# Minibinder designs against a phage major tail protein of the TP901-1 family

The target was the TP901-1 family phage major tail protein from Listeriaceae, and the binder was a 94-residue minibinder.

Target sequence: MPTQTGFVVNAKTEYEIAELVESIESAEWLPLAGGIQEIKPSSEEEVDETAYYDGGGSKTKDVTGVSESYDVSGHRKYGDKAQDLIAGMFRKTGDNRKLYFKVKQVDGVTAQGIATASEIIPFGGAAETKGEFSVKISFDETPEEVAAP

Starting binder sequence, the first baseline: SNNSSKKSEEELEDERIYERLYDRFPDVVDTFYLKYMEEFSEKDLDELNDLLEKIMKKASKPENFDKYEDLIDKLEKADSPKEFLKLMRDFVNQ

Predicted structure:
């Protein structure tokens, strides 16, 4: 049986984005699916290494933080509401790059929160290729887990 | 990796022309879409996305650069999705 590689988009995992509004409960969720070929989760670890002056030079290594992000790629699809939202952020900065992001697992468990869209390519790629679309979506803080209904 | 032959002056010029047009084309398409988006039907959007793929492939060839620039100029002046899509179809079918 082949093992899952972990970087291929699972057809049952659902990804959604929304414009920031007064509360996440009022968000109008847009599927991040049309034209999308891959969504690769990644995490970055903040690691603290401490050496002590005890004559033996011992070190400790601690993970002090973890940030969660998703590399989204595919082809530009005009009229897809999620893509149009992200593409519209291309020339924006600061809080105008913020959105709500939701990841719904197959079992229905959902991670959600405020995220930042960075590394936006709204229409790109090498010569002779399709218009590529890509973005990195990073949770600003540890996302809220919402149990399956 | 293998050493490739060095690019000729003509090839370097072709790359510069293509890059200039490639930078311009998405802006023209995005500008039109934002202005007329409510006039695109679902069928129109399907055709737009299909034609964009075909245009990008055809436009990368230097023999098409003059026609590609002409297309971009005309798209900038189009005032309906019907006209916009017709211009794109005409380019693809040449």
């Amino acid at each position: 049986m082949p093992t899952q590689t972990g970087f291929v988009v699972n057809a049952k995992t659902e990804y959604e984005i929304a414009e920031l509004v007064e509360s996440i409960e009022s968000a109008e969720w847009l599927p991040l699916a049309g034209g999308i070929q891959e969504i690769k989760p990644s995490s970055e670890e903040e690691v603290d290494e401490t050496a002590y002056y005890d004559g033996g030079g011992s070190k400790t290594k601690d993970v002090t933080g973890v940030s969660e992000s998703y590399d989204v790629s595919g082809h530009r699809k005009y009229g897809d509401k999620a893509q149009d939202l992200i593409a519209g952020m291309f020339r924006k900065t600061g809080d105008n790059r913020k959105l709500y992001f939701k990841v719904k697992q197959v079992d229905g468990v959902t991670a959600q929160g405020i995220a930042t869209a960075s590394e936006i390519i709204p229409f790109g790629g090498a010569a002779e290729t399709k218009g590529e679309f890509s973005v990195k979506i990073s949770f600003d803080e540890t996302p809220e887990e919402v149990a399956a209904p | 990796s293998n050493n490739s032959s060095k690019k000729s002056e003509e090839e370097l010029e072709d790359e510069r022309i293509y890059e200039r047009l490639y930078d311009r084309f998405p802006d023209v398409v995005d500008t039109f879409y934002l202005k007329y988006m409510e006039e695109f039907s679902e069928k129109d959007l399907d055709e737009l996305n299909d034609l964009l793929e075909k245009i990008m492939k055809k436009a990368s060839k230097p023999e098409n650069f003059d026609k590609y620039e002409d297309l971009i100029d005309k798209l900038e002046k189009a005032d309906s999705p019907k006209e916009f899509l017709k211009l794109m179809r005409d380019f693809v079918n040449q």

All structures, and all gains, losses and ties in binding reported here, are computational estimates, not measurements.

## Y18M/N49W

So, the Y18M/N49W design versus the baseline: it was predicted to bind more weakly, and the baseline was kept. In the baseline, Y18 on binder helix 1 packed against target A127. N49 on helix 2 packed on target K77 and Y78 and hydrogen-bonded to the backbone of Y78. Neither new side chain could be placed reliably in the model. Tryptophan is much larger than asparagine and lacks its amide group, so loss of the N49 contacts may have contributed, but the pair did not separate the two effects.

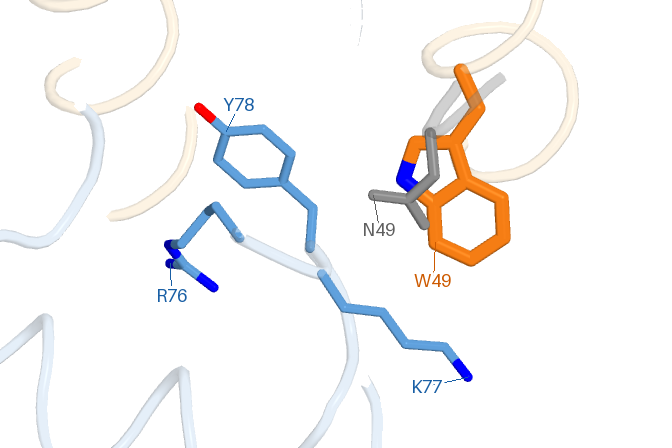
Close-up of N49W, with the old side chain in gray, the new one in orange and target residues R76, K77 and Y78 in blue. In every panel, a dashed line is a polar contact in that particular model; only those that persist from model to model count as bonds in the text.

## D30H

D30H, on helix 1, was predicted to improve binding, and it became the new baseline. D30 had packed on target Y78 and hydrogen-bonded to it. H30 left that residue and packed instead on target A87, F90 and P122. The likely reason is that an aromatic ring suits this largely nonpolar patch better than a small charged carboxylate does. As the only substitution, D30H accounted for the whole predicted gain.

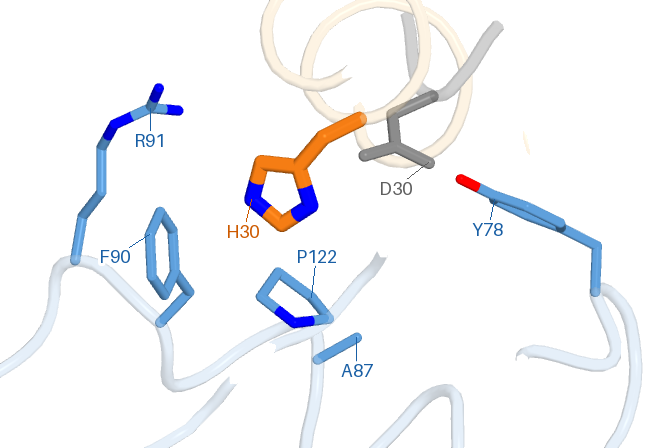
Close-up of D30H with target residues Y78, A87, F90, R91 and P122.

## D27Y/L45Y/E53M

The D27Y/L45Y/E53M substitutions were predicted to compromise affinity severely, and the baseline did not change. On helix 1, D27 had formed a salt bridge with target R91; Y27 kept a hydrogen bond and packing there, but not the charge pairing. On helix 2, Y45 packed on target Y78 and G79 just as L45 had, while M53 lost the packing of E53 on target K130. The loss of two acidic side chains facing basic target residues may have contributed, though the three effects could not be told apart.

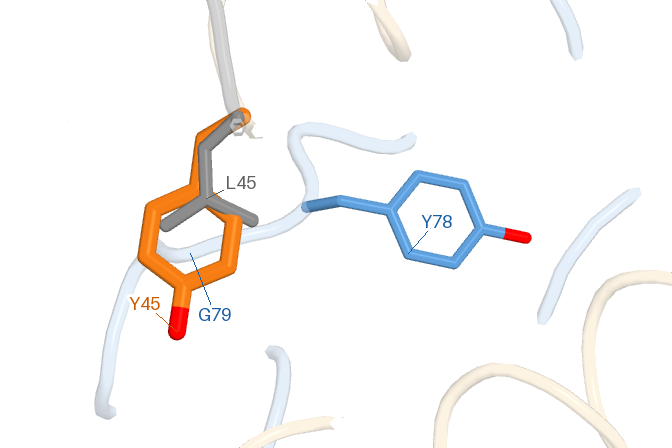
Close-up of L45Y with target residues Y78 and G79.

## Y22F

Introduced into the binder, Y22F gave a predicted affinity that was reduced, so the baseline stayed in place. Y22, on helix 1, had packed on target G125 and A126; F22 packed only on G125. The binder's H30 also lost its packing on target P122. The substitution removes just a hydroxyl group, and the thinner packing is consistent with the weaker prediction.

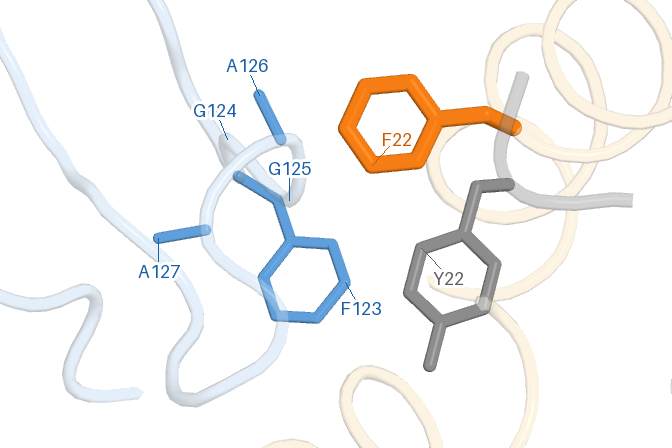
Close-up of Y22F with target residues F123, G124, G125, A126 and A127.

## F25Y/Y33W/E53R

The effect of F25Y/Y33W/E53R on predicted binding was negative, and the baseline was retained. On helix 1, Y25 lost the packing of F25 on target F123. W33 still packed on target Y78 and G79, but gave up the contacts of Y33 with D84 and its hydrogen bond to the G79 backbone. On helix 2, R53 turned from target K130 to H75, as might be expected when a positive charge replaces a negative one beside a lysine. Binder residues Y22, L34 and M37 each lost a packing contact as well. No single substitution could be blamed.

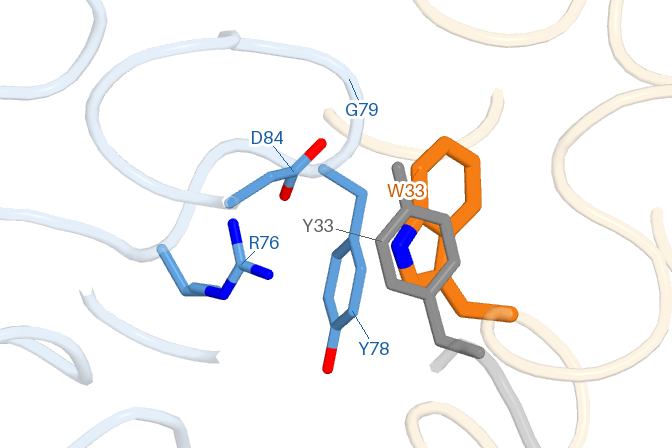
Close-up of Y33W with target residues R76, Y78, G79 and D84.

## V29P/N49D

So, the V29P/N49D design versus the baseline: it was predicted to bind far more weakly, and it was not carried forward. V29 on helix 1 had packed on target Y78, and N49 on helix 2 had held K77 and Y78, including the Y78 backbone. The model gave no dependable placement for either replacement, so their contacts could not be read. Proline fits poorly within a helix, which may have been part of the problem, but the share due to each substitution remained unknown.

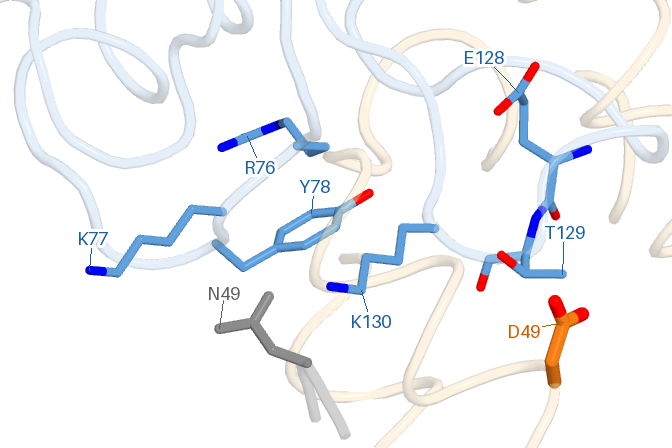
Close-up of N49D, with the variant laid onto the earlier design's pose, and target residues R76, K77, Y78, E128, T129 and K130.

## Y33W/L48N

Y33W/L48N was predicted to leave binding about as it was, and the baseline was kept. W33 retained packing on target Y78, G79 and D84 and a hydrogen bond to D84, losing only the bond to the G79 backbone. On helix 2, N48 made only marginal contact with target Y78, where L48 had packed. Packing by binder L34, M37 and E53 on the target also disappeared. The contacts did not explain why these losses cost so little.

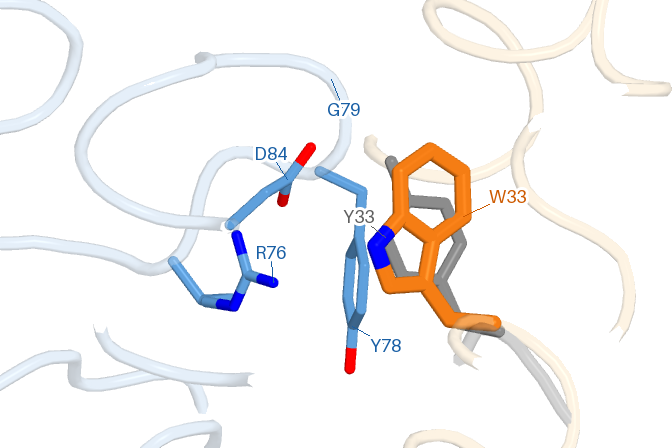
Close-up of Y33W with target residues R76, Y78, G79 and D84.

## Y18I

The Y18I substitution was predicted to spare affinity, with no meaningful change, and the baseline stood. In this baseline Y18 made only slight contact with target A126 and A127, and I18 made no lasting contact at all. Nearby, binder Y22 shifted its packing from target G125 to A127. Since Y18 had contributed little here, its replacement probably had little to lose.

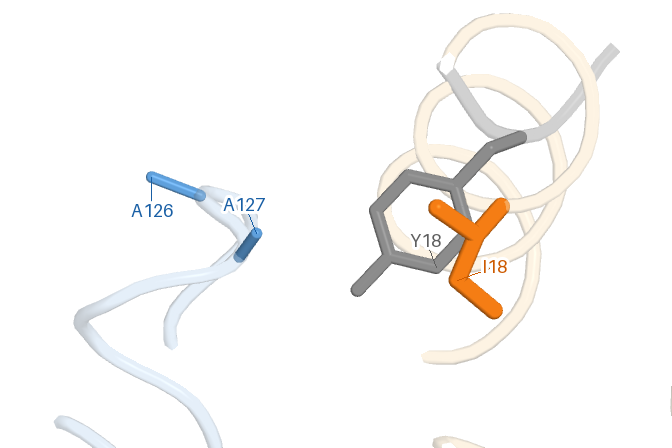
Close-up of Y18I with target residues A126 and A127.

## N49I

Introduced into the binder, N49I gave a predicted affinity that was badly compromised, and the baseline was unchanged. I49 only grazed target Y78, losing the packing on K77 and the hydrogen bond to the Y78 backbone. Binder V29 and L45 also lost packing on target Y78 and G79, respectively. New contacts by Y22, V29 and M56 with target F123, A126 and A127 did not compensate. Isoleucine has no polar group to replace the lost hydrogen bond, a probable cause of the large drop. Here N49 was tested alone, so the effect belonged to this position.

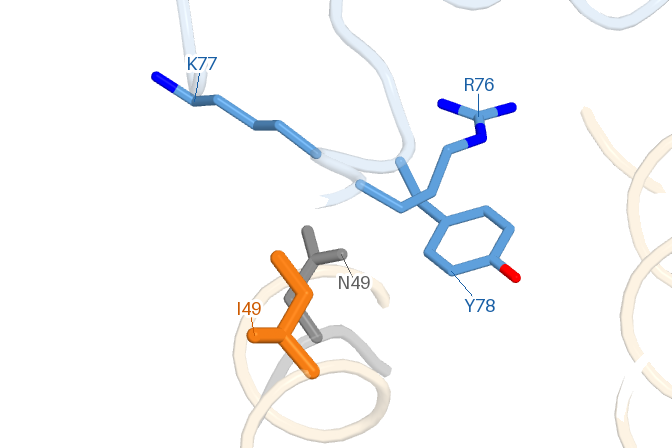
Close-up of N49I with target residues R76, K77 and Y78.

## L45F/L48M

The effect of L45F/L48M on predicted binding was negative, so the baseline remained. Both positions lie on helix 2, and both new side chains packed on the same target residues as before: F45 on Y78 and G79, and M48 on Y78. The listed contacts therefore did not explain the result.

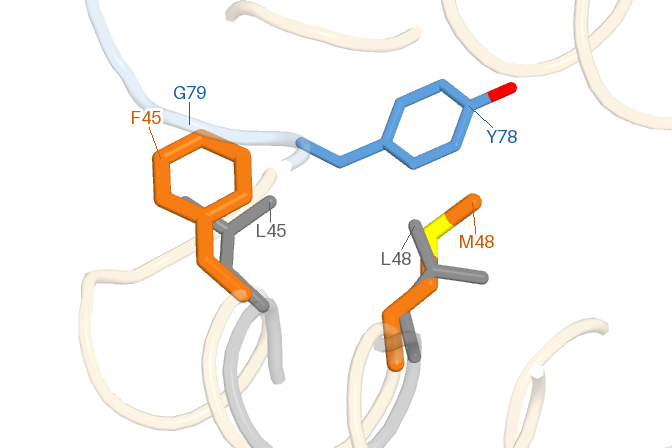
Close-up of L45F and L48M with target residues Y78 and G79.

## Y22F/L45A/M56Q

So, the Y22F/L45A/M56Q design versus the baseline: it was predicted to bind more tightly, and it became the new baseline. F22 packed on target G125, A126 and A127, one residue more than Y22. A45 made only light contact with target Y78 and G79. Q56, on helix 2, packed on target A127, whereas M56 had packed on F123, A126 and E128. Binder H30 gained packing on target F123 as F25 lost it. Y22F alone had been predicted to weaken binding, so the gain presumably depended on the other substitutions or on the combination.

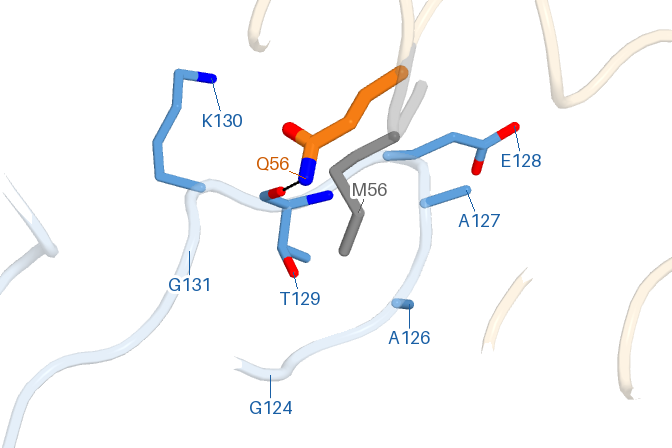
Close-up of M56Q with target residues G124, A126, A127, E128, T129, K130 and G131.

## L34I/L52I

L34I/L52I was predicted to improve binding, and this pair was carried forward too. On helix 1, I34 packed on target A87 as well as G88, where L34 had reached only G88. On helix 2, I52 packed on target Y78 exactly as L52 had. The additional nonpolar contact at position 34 may have helped, but the two substitutions were not tested apart.

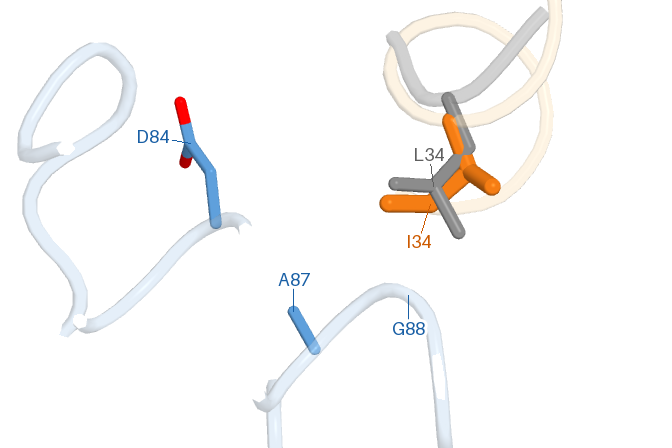
Close-up of L34I with target residues D84, A87 and G88.

## P26E/H30Y

The P26E/H30Y substitutions were predicted to reduce affinity, and the baseline held. E26 kept the packing of P26 on target F123 and added contacts with G124, including a hydrogen bond to its backbone. Y30 kept all the packing of H30 on target A87, F90, P122 and F123, and gained hydrogen bonds. Against this, binder F22 exchanged G125 for G124, and I34 lost G88. With more contacts gained than lost, the interface did not account for the weaker prediction.

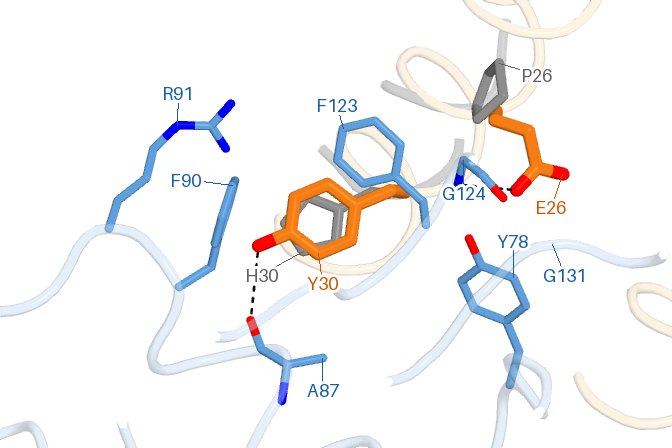
Close-up of H30Y and P26E with target residues Y78, A87, F90, R91, F123, G124 and G131.

## H30L/T31E/Q56H

Introduced into the binder, H30L/T31E/Q56H gave a predicted affinity that was far lower, and the baseline was retained. L30 still packed on target F90, P122 and F123 but no longer on A87. E31, on helix 1, formed a salt bridge with target R91, which T31 had scarcely contacted. H56 packed on target A127, where Q56 had made slight contact with T129. Binder I34 also lost A87, and D27 lost F123. Losing the aromatic ring at position 30 may have hurt, though the new salt bridge clearly did not rescue the combination.

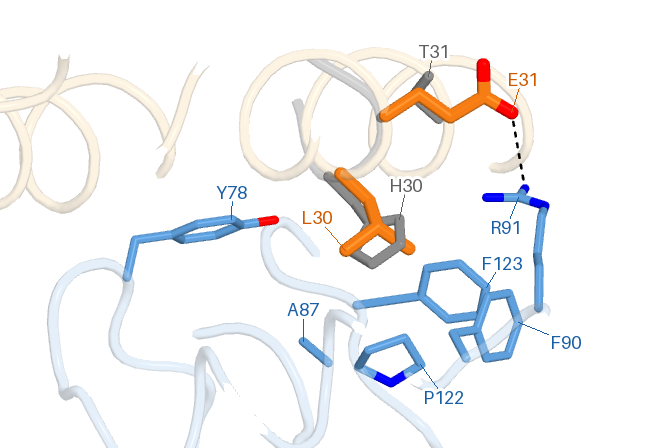
Close-up of H30L and T31E with target residues Y78, A87, F90, R91, P122 and F123.

## E19Q/P26A/D27P

The effect of E19Q/P26A/D27P on predicted binding was positive, and this design replaced the baseline. All three positions are on helix 1. E19 had made no stable contact; Q19 packed on target A126 and A127 and hydrogen-bonded to the backbone of G125 and A127. A26 and P27 both packed on target F123, but the D27 salt bridge with R91 was lost. Binder Y18 and Q56 each gained a hydrogen bond to the A127 backbone. The neutral, polar Q19 plausibly contributed, but its share was not isolated.

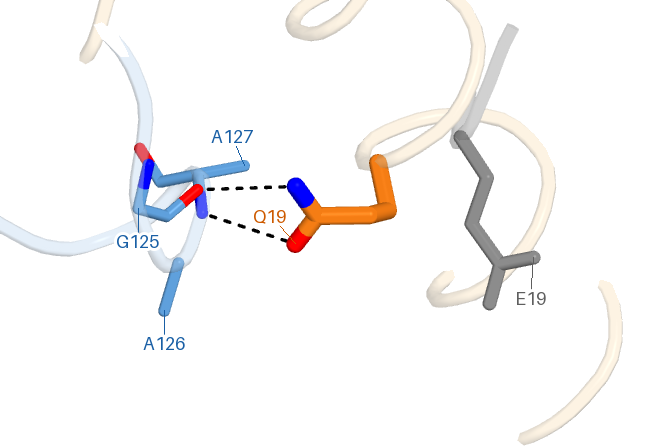
Close-up of E19Q with target residues G125, A126 and A127.

## T31Y

So, the T31Y design versus the baseline: the two were predicted to bind about equally well, and the baseline was kept. T31 had made only slight contact with target R91. Y31 packed on F90 and R91 and hydrogen-bonded to R91. These additional contacts brought no predicted benefit, and the model did not show why.

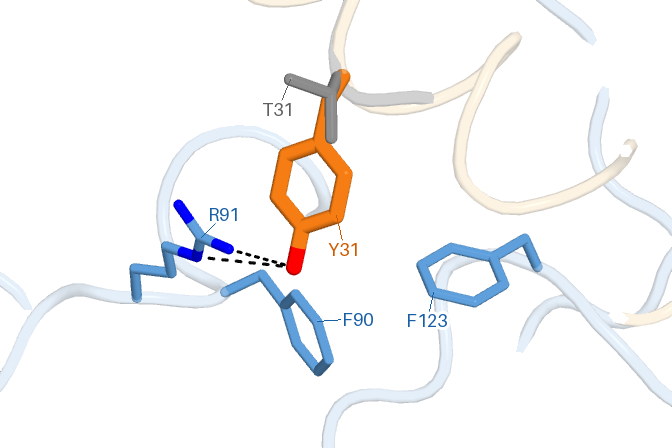
Close-up of T31Y with target residues F90, R91 and F123.

## Final design

The best design overall was the one reached with E19Q/P26A/D27P. It also carried D30H, Y22F/L45A/M56Q and L34I/L52I, and was predicted to bind far better than the starting design.

Final binder sequence: SNNSSKKSEEELEDERIYQRLFDRFAPVVHTFYIKYMEEFSEKDADELNDLIEKIQKKASKPENFDKYEDLIDKLEKADSPKEFLKLMRDFVNQ

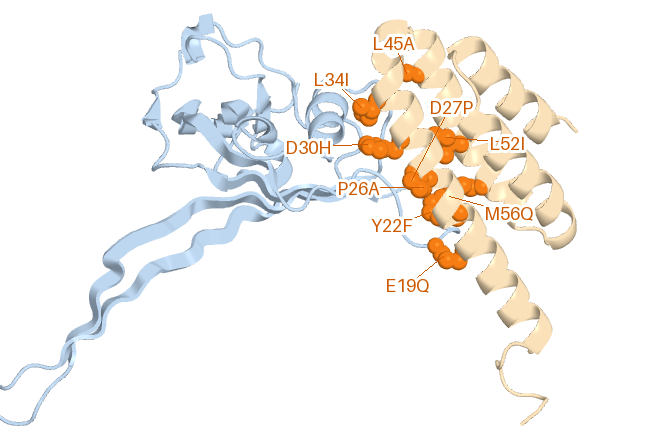
The whole final complex, with the target in pale blue, the binder in pale orange and the side chains that differ from the start as orange spheres.

## What this target wants from a binder

The predictions favor keeping asparagine at position 49, where it packs on target K77 and Y78 and bonds to the Y78 backbone. Isoleucine alone was costly there, and the combinations containing tryptophan or aspartate also fell.

Position 30 favors histidine, which lies against target A87, F90, P122 and F123. It clearly beat aspartate; tyrosine and leucine appeared only in weaker combinations, so the case against them is less certain.

Along the target's G124–A127 loop, the final design pairs nonpolar packing from F22 with hydrogen bonds to the backbone from Y18, Q19 and Q56. Uncharged polar side chains are reasonable choices at 19 and 56, although both glutamines arrived in combinations. Phenylalanine at 22 depended on context, and position 18 tolerated isoleucine in an earlier baseline.

Isoleucine at 34 and 52 is favored as a pair. At position 45, alanine came with a gain, while tyrosine and phenylalanine came with losses, which argues tentatively against bulk. Position 33 can probably accept tryptophan, given the neutral result with L48N.

Finally, extra contacts with target R91 are a poor guide. Y31 added them without benefit, E31 added a salt bridge within a much weaker combination, and the D27 salt bridge was lost in a design that improved. The predictions favor securing the Y78 backbone, the nonpolar patch and the G124–A127 loop first.